# Variants of a minibinder against cytidine deaminase

The target is cytidine deaminase from the Terrabacteria group.

Target sequence: MLGMVIDQASLSEIERLVLQHAGQAREHAYVPYSKFQVGAAVLAEDGQIYGGCNIENAAYGSTNCAERSALYHAVSRGMKPGTFRMLAVIGETERPITPCGACRQVIAELCPPEMPVILANLQGQVMRTTVSALLPGAFTSQALESGNRDEDHEPSSKDRMRSEGETL

Starting binder sequence: GEEVERELERKKREVERIAEEEGMPYEDAANNFIYDLPNQFPLNEEFEYYVEELREFAREMDQ

Modelled complex:
Amino acid sequence: MLGMVIDQASLSEIERLVLQHAGQAREHAYVPYSKFQVGAAVLAEDGQIYGGCNIENAAYGSTNCAERSALYHAVSRGMKPGTFRMLAVIGETERPITPCGACRQVIAELCPPEMPVILANLQGQVMRTTVSALLPGAFTSQALESGNRDEDHEPSSKDRMRSEGETL
Amino acid sequence: GEEVERELERKKREVERIAEEEGMPYEDAANNFIYDLPNQFPLNEEFEYYVEELREFAREMDQ
């Protein structure tokens, strides 16, 4: 599972800085439908931190999670998949937020398996984990080749990757 | 309708599963599920209905 909940005062200087950027990004979330604001930030190998927030859209498949926004931001600025050093995610939850299922897949695709992931709430609680610890619910390129079935019997939508029905 | 209510019950069972398997409060599991839901479902009046009902369900389960 993901890990133990600890106080953010235990974080290193760089961990706190990345988390701070995630918190700043969260303030810009566009969430008129769920009202659930999430922020994320990724530390690149060049030392820069790229933030992102969740951005909802009424159109199916057009909503973007915070983790994805941060990673796409960094890649769009020229950072290479596989070179990221740390990801932080923050939301207003009783325990540290967990990434959504789709975001776990994106994280697994773009990030090294041992990369630290810091999950936080707004109450000063954090959880340290790694990309590989998130993998039990994620696909890789290899898993997709071995048997992923996307919407072969669900005519109207692209469902989540976890199931052939309403959930994958 | 009846279809919407069946889907709501299925979604409640999923929130319950997340809470129990991940070891988190029901409200956290509901928000986690809701955070992921736009990838599976159009954001419309039914979505807003599910959000409200799932949060209420979660609050009741946490009591």
């Amino acid at each position: 599972m993901l890990g133990m909940v600890i106080d953010q005062a235990s974080l290193s200087e760089i961990e706190r800085l990345v988390l701070q950027h995630a918190g700043q990004a969260r303030e810009h979330a566009y969430v008129p439908y769920s009202k659930f604001q999430v922020g994320a930030a990724v530390l690149a190998e060049d030392g820069q931190i790229y933030g992102g927030c969740n951005i909802e859209n009424a159109a199916y498949g057009s909503t973007n999670c915070a983790e994805r926004s941060a990673l796409y931001h960094a890649v769009s600025r020229g950072m290479k998949p596989g070179t990221f050093r740390m990801l932080a995610v923050i939301g207003e939850t009783e325990r540290p937020i967990t990434p959504c299922g789709a975001c776990r897949q994106v994280i697994a695709e773009l990030c090294p398996p041992e990369m630290p992931v810091i999950l936080a709430n707004l109450q000063g609680q954090v959880m340290r984990t790694t990309v590989s610890a998130l993998l039990p619910g994620a696909f890789t390129s290899q898993a997709l080749e071995s048997g992923n079935r996307d919407e072969d019997h669900e005519p109207s939508s692209k469902d989540r990757m976890r199931s052939e029905g309403e959930t994958l | 309708g009846e279809e919407v209510e069946r889907e709501l019950e299925r979604k409640k069972r999923e929130v319950e599963r997340i809470a129990e398997e991940e070891g988190m409060p029901y409200e956290d599991a509901a928000n986690n599920f809701i955070y992921d839901l736009p990838n599976q479902f159009p954001l419309n009046e039914e979505f807003e209905y599910y959000v409200e009902e799932l949060r209420e369900f979660a609050r009741e389960m946490d009591q």

All structures and binding effects here are predicted, not measured, and may be mistaken.

1. The interface after E27L is predicted to be far more stable, and this variant becomes the current lead. Neither glutamate nor leucine at this site in the binder's second helix keeps in contact with the target, although binder N32 gains a hydrogen bond to the backbone of target P99. Leucine may stabilize the binder's own fold, but the contacts do not explain so large a gain.

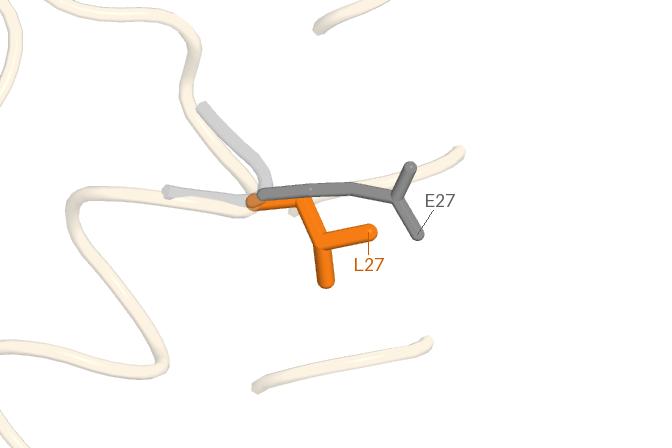
E27L, with no target residue near enough to draw; close-ups show the old side chain in gray, the new in orange and target residues in blue. Dashes in these pictures mark polar contacts in a single prediction; the text counts only contacts that most of the models share.

2. In the model, F47L appears to leave the binder far worse at binding than the current lead. In the third helix, phenylalanine rests against target Y33 and S34, whereas leucine reaches only Y33. Binder I34 picks up S34, but hydrogen bonds to target A102 and R68 disappear. The broad aromatic ring probably helps to seat the binder.

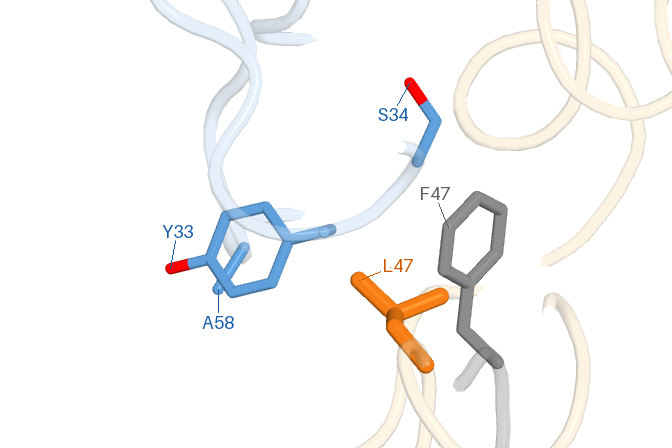
F47L with target Y33, S34 and A58.

3. F41M+L43R is predicted to be a large regression from the current lead. Binder loop position 41 only grazes target Y60 with either side chain. Binder L43 lies against target Y33, E56, N57 and A58; arginine gives up E56 and N57, despite adding a main-chain hydrogen bond with A58. Poorer packing at 43 is the likelier cause, though the pair does not separate the mutations.

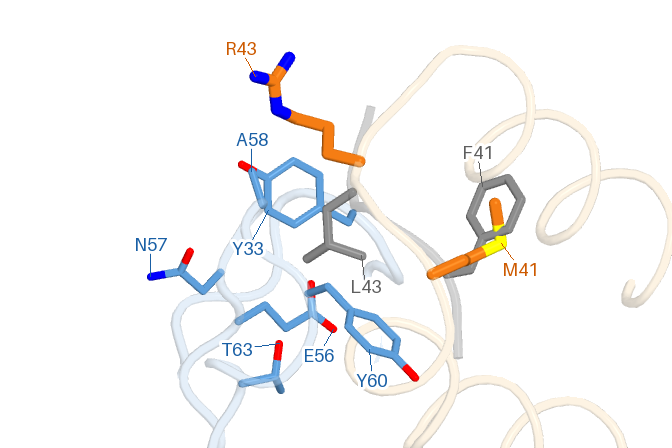
F41M+L43R with target Y33, E56, N57, A58, Y60 and T63.

4. The computed effect of L43K on binding is strongly negative. Lysine keeps none of the leucine's contacts, and binder N32 and N39 lose their hydrogen bonds to the target. The patch around target Y33 and A58 seems to prefer a compact nonpolar group to a flexible, charged one.

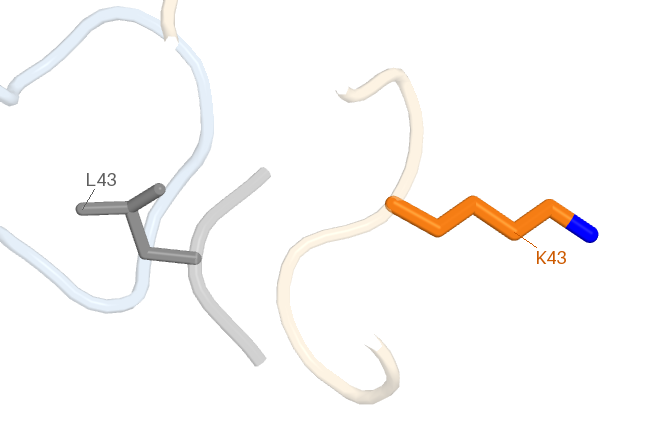
L43K, with the earlier binder overlaid on the new pose and no target residue near enough to draw.

5. The binder carrying N31Y is predicted to underperform the current lead by a wide margin. In the second helix, tyrosine retains the asparagine's contact with target F36 and adds T93, while binder N32 loses its bond to target P99. The ring may be too bulky here, although the contacts alone do not account for the size of the loss.

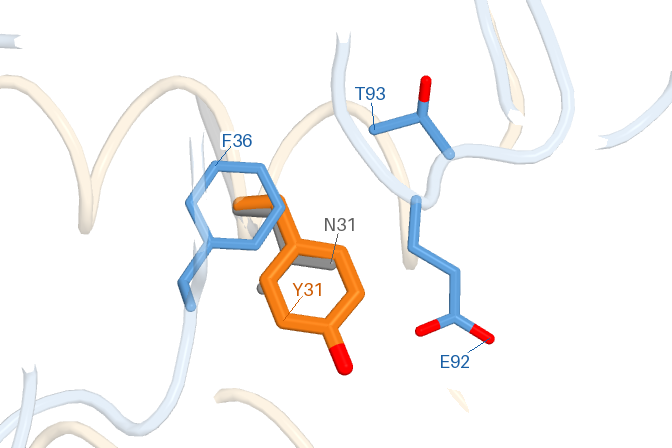
N31Y with target F36, E92 and T93, the earlier binder overlaid on the new pose.

6. Computed against the current lead, L43D is strongly negative for binding. Aspartate leaves the patch that leucine covered, and the binder shifts on the target. New contacts form, but binder Y35 parts from target F36, and binder N32 loses its bonds to the target backbone. Charged groups are costly to remove from water, which may explain why either sign fares badly at 43.

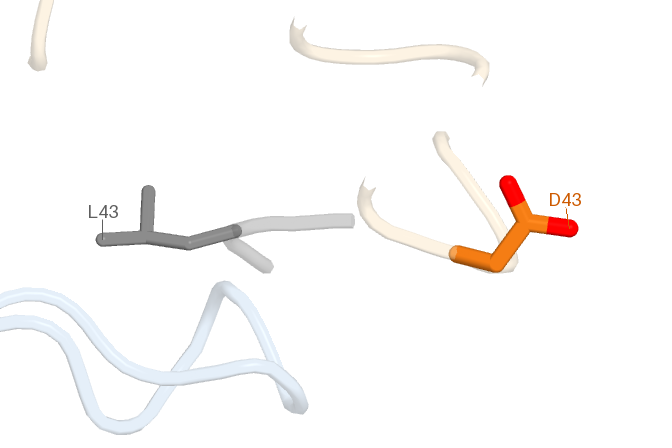
L43D, with the earlier binder overlaid on the new pose and no target residue within drawing range.

7. The modelled interface after N31E+D36E is plausibly less stable than that of the current lead. These second-helix positions still touch target F36 and C100, respectively. The longer acid at 36 bonds to the backbone of target G101 instead of A102, and binder N32 loses its bond to target P99. A charge beside the F36 ring may be unfavorable, but this variant cannot assign the loss to either mutation.

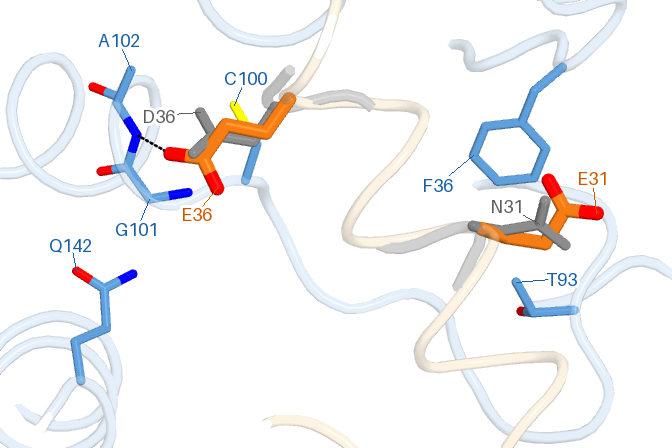
N31E+D36E with target F36, T93, C100, G101, A102 and Q142.

8. In the model, E48V appears to leave the binder better at binding, and it is carried forward with E27L. Both side chains at this third-helix position lie against target Y33. Since the partner is unchanged, the gain may come from offering its aromatic ring a nonpolar surface in place of a charged one.

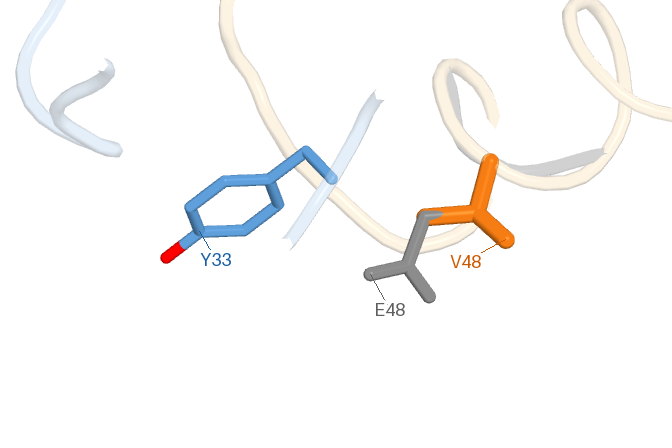
E48V with target Y33, the earlier binder overlaid on the new pose.

9. R55W is a predicted regression from the current lead. In the third helix, arginine donates a hydrogen bond to the backbone of target S34, whereas tryptophan leans against S34 and K35 without that bond. The added packing apparently fails to repay the lost polar interaction.

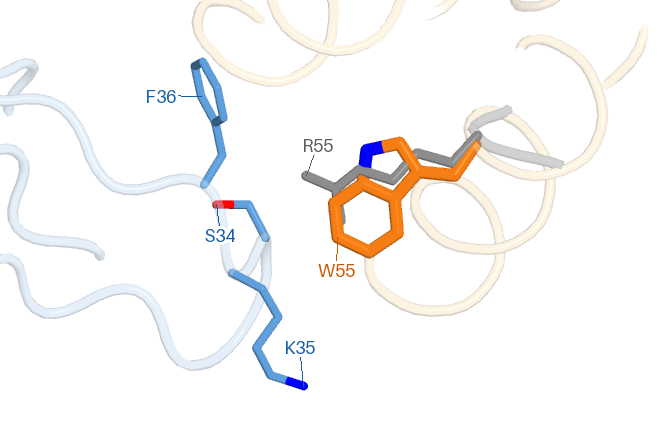
R55W with target S34, K35 and F36.

10. The expected effect of F47I on binding is strongly negative. Isoleucine keeps target Y33 but exchanges S34 for Y60. The neighboring binder loop also rearranges its contacts: L43 loses target Y33, E56 and N57 while gaining A59. As with leucine, a smaller aliphatic group seems unable to stand in for the phenyl ring.

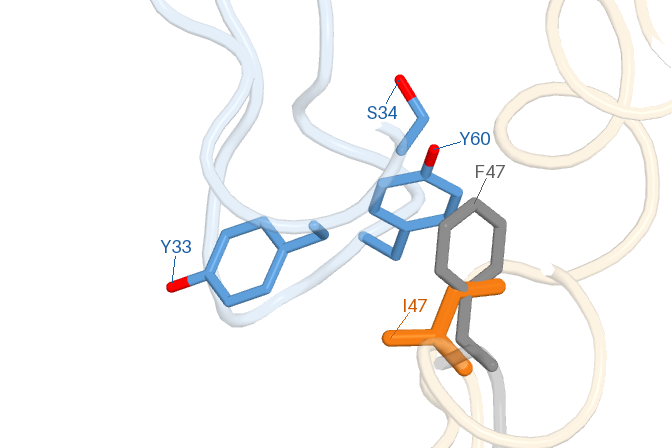
F47I with target Y33, S34 and Y60.

11. The binder carrying Y35V+N39Y is predicted to fall far short of the current lead, and it cannot be placed reliably on the target. In the lead's second helix, Y35 nestles among target F36, V38, N54, C65, E67 and C100, hydrogen bonding to E67 and the backbone of A66. Binder N39 bonds to target R68. Valine lacks tyrosine's reach and hydroxyl, a likely cause, though added bulk at 39 may contribute.

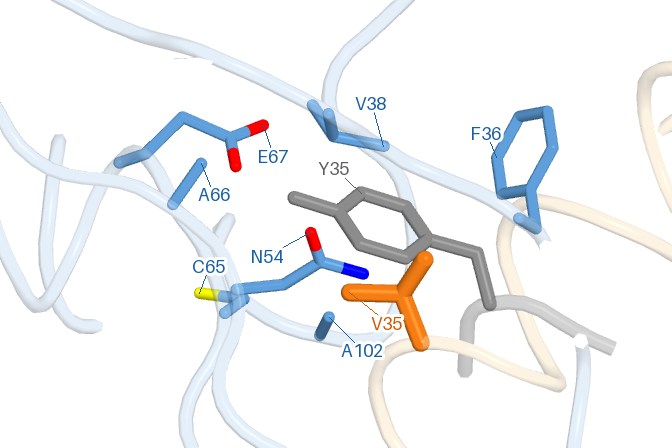
Y35V with target F36, V38, N54, C65, A66, E67 and A102.

12. Computed against the current lead, K11F+F41M is positive for binding, and both mutations are carried forward. Position 11, in the first helix, has no lasting target contact before or after, and position 41 still only skims target Y60. The backbones of binder N39 and L43 gain hydrogen bonds to target Y60 and A58, respectively, while N39 releases target R68. The binder may settle differently around its loop, but neither mutation can be credited alone.

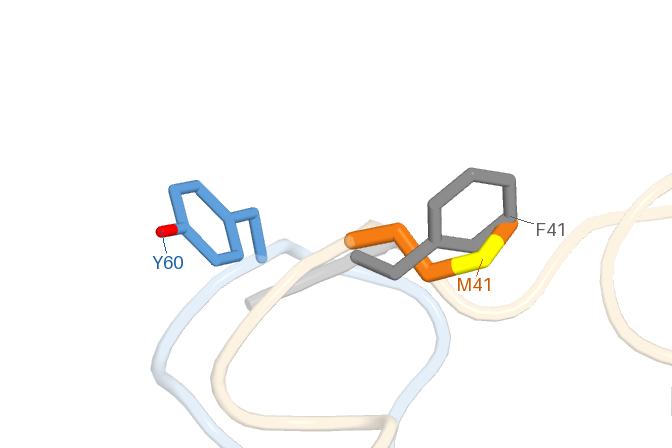
F41M with target Y60.

13. The interface after N31L is predicted to be about as stable as before, so the lead is unchanged. Leucine, like asparagine, touches target F36. Binder N32 gains a bond to the backbone of target P99, perhaps offset by binder D62 approaching the similarly charged target E94. Position 31 seems to accommodate a medium-sized neutral residue more readily than tyrosine.

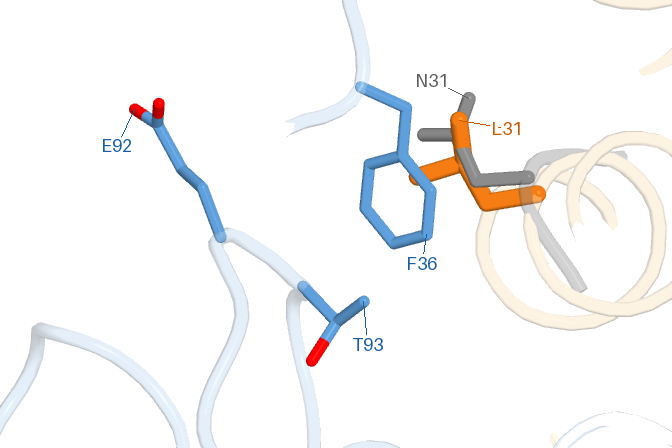
N31L with target F36, E92 and T93.

14. In the model, D28K+Y35M appears to leave the binder far worse at binding, with no dependable bound arrangement. In the lead's second helix, D28 contacts target T93 and E94 and hydrogen bonds to the backbone of E94 and R95. Lysine's side chain cannot accept such bonds, and methionine lacks the ring and hydroxyl of binder Y35. Either loss, or both, could be responsible.

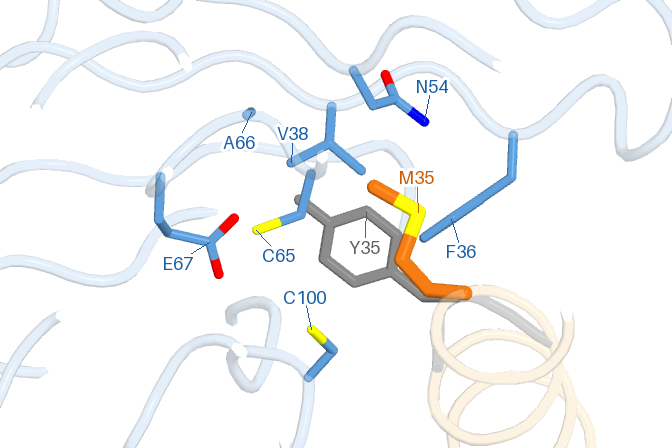
Y35M with target F36, V38, N54, C65, A66, E67 and C100, the variant overlaid on the earlier pose.

15. D36E alone brings essentially no predicted change from the current lead and is not retained. Glutamate keeps the contact with target C100 and the bond to the G101 backbone but drops the bond to A102, while binder P42 loses target Y60. This tolerance points to N31E as the liability in variant 7, although the lead has changed since then.

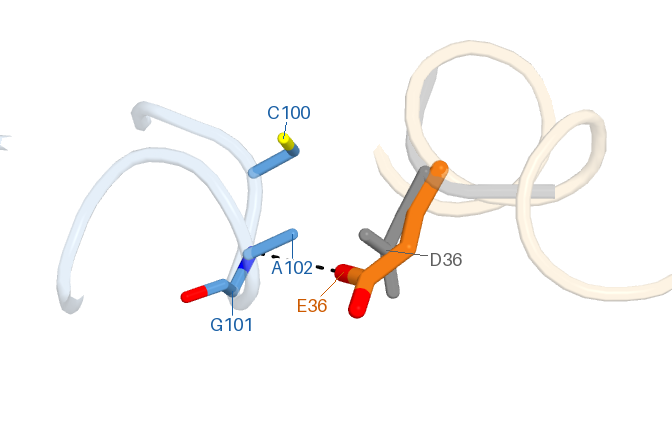
D36E with target C100, G101 and A102.

16. The computed effect of N39M on binding is about neutral, and the lead stands. Asparagine touches target A102 and bonds through its backbone to Y60, whereas methionine rests against target T63. The exchange may be an even one, or this position may contribute little.

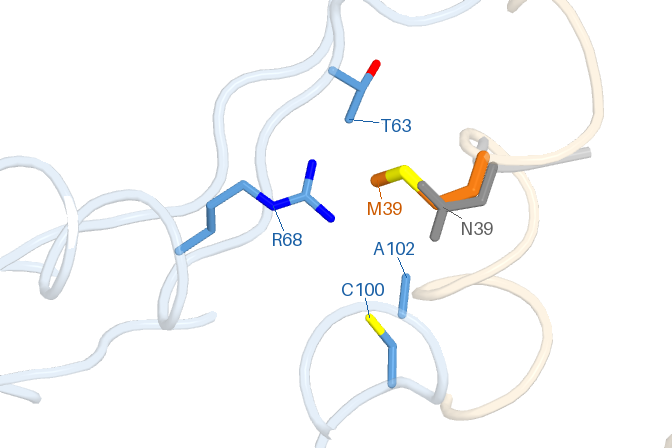
N39M with target T63, R68, C100 and A102.

17. The binder carrying Y35N+Q40F is expected to underperform the current lead. Asparagine loses the tyrosine's hydrogen bonds and merely brushes target V38, N54 and C100, while second-helix position 40 remains at the fringe of target Y60. New contacts, including a salt bridge from binder E22 to target R104, do not make up the deficit. The vacated tyrosine site is the probable cause, though Q40F is not tested separately.

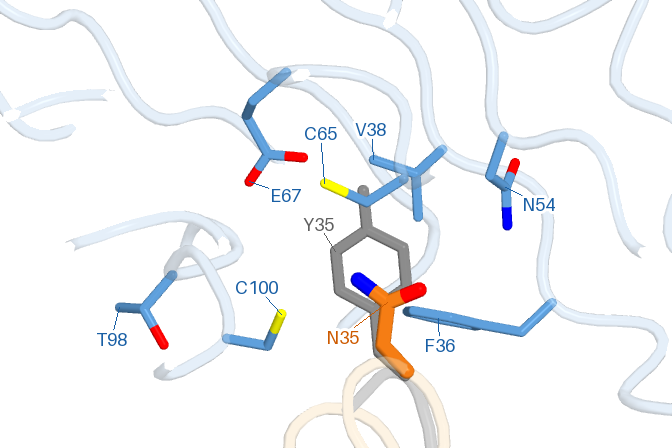
Y35N with target F36, V38, N54, C65, E67, T98 and C100.

18. Computed against the current lead, N32G is roughly flat for binding and is not adopted. Asparagine lies against target T98 and bonds to its backbone, and glycine does neither. These contacts therefore seem dispensable, which cautions against attributing earlier outcomes to the changing bonds of binder N32.

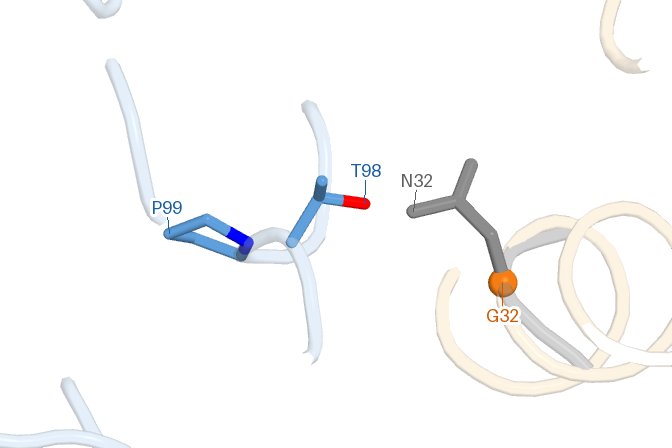
N32G with target T98 and P99.

The best design overall is variant 12, which carries K11F+E27L+F41M+E48V. It is predicted to bind far better than the starting binder, with a confidently modelled interface.

Final binder sequence: GEEVERELERFKREVERIAEEEGMPYLDAANNFIYDLPNQMPLNEEFVYYVEELREFAREMDQ

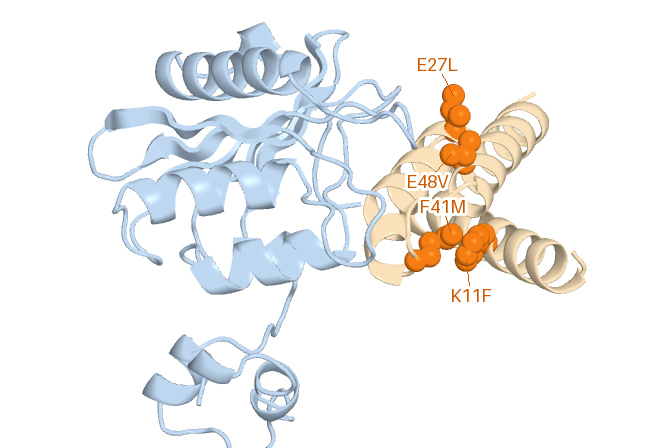
The final complex, with the target in pale blue, the binder in pale orange and side chains that differ from the start as orange spheres.

The predictions favor a binder with tyrosine at 35 to fill the site around target C65 and E67, leucine at 43 against target Y33 and E56 to A58, and phenylalanine at 47 beside target Y33 and S34. Nonpolar valine is preferred to glutamate at 48. Around these, they favor side chains that hydrogen bond to the target backbone: aspartate at 28, either acid at 36 and arginine at 55. The evidence for 28 and 35 comes only from paired mutations. Leucine at 27 and the F11 and M41 pair also help, despite little or no direct contact.

Binder positions 31, 32 and 39 tolerate leucine, glycine and methionine, respectively. The predictions argue against charge at 43, aliphatic replacements at 47, smaller residues at 35, tryptophan at 55, and tyrosine or possibly glutamate at 31.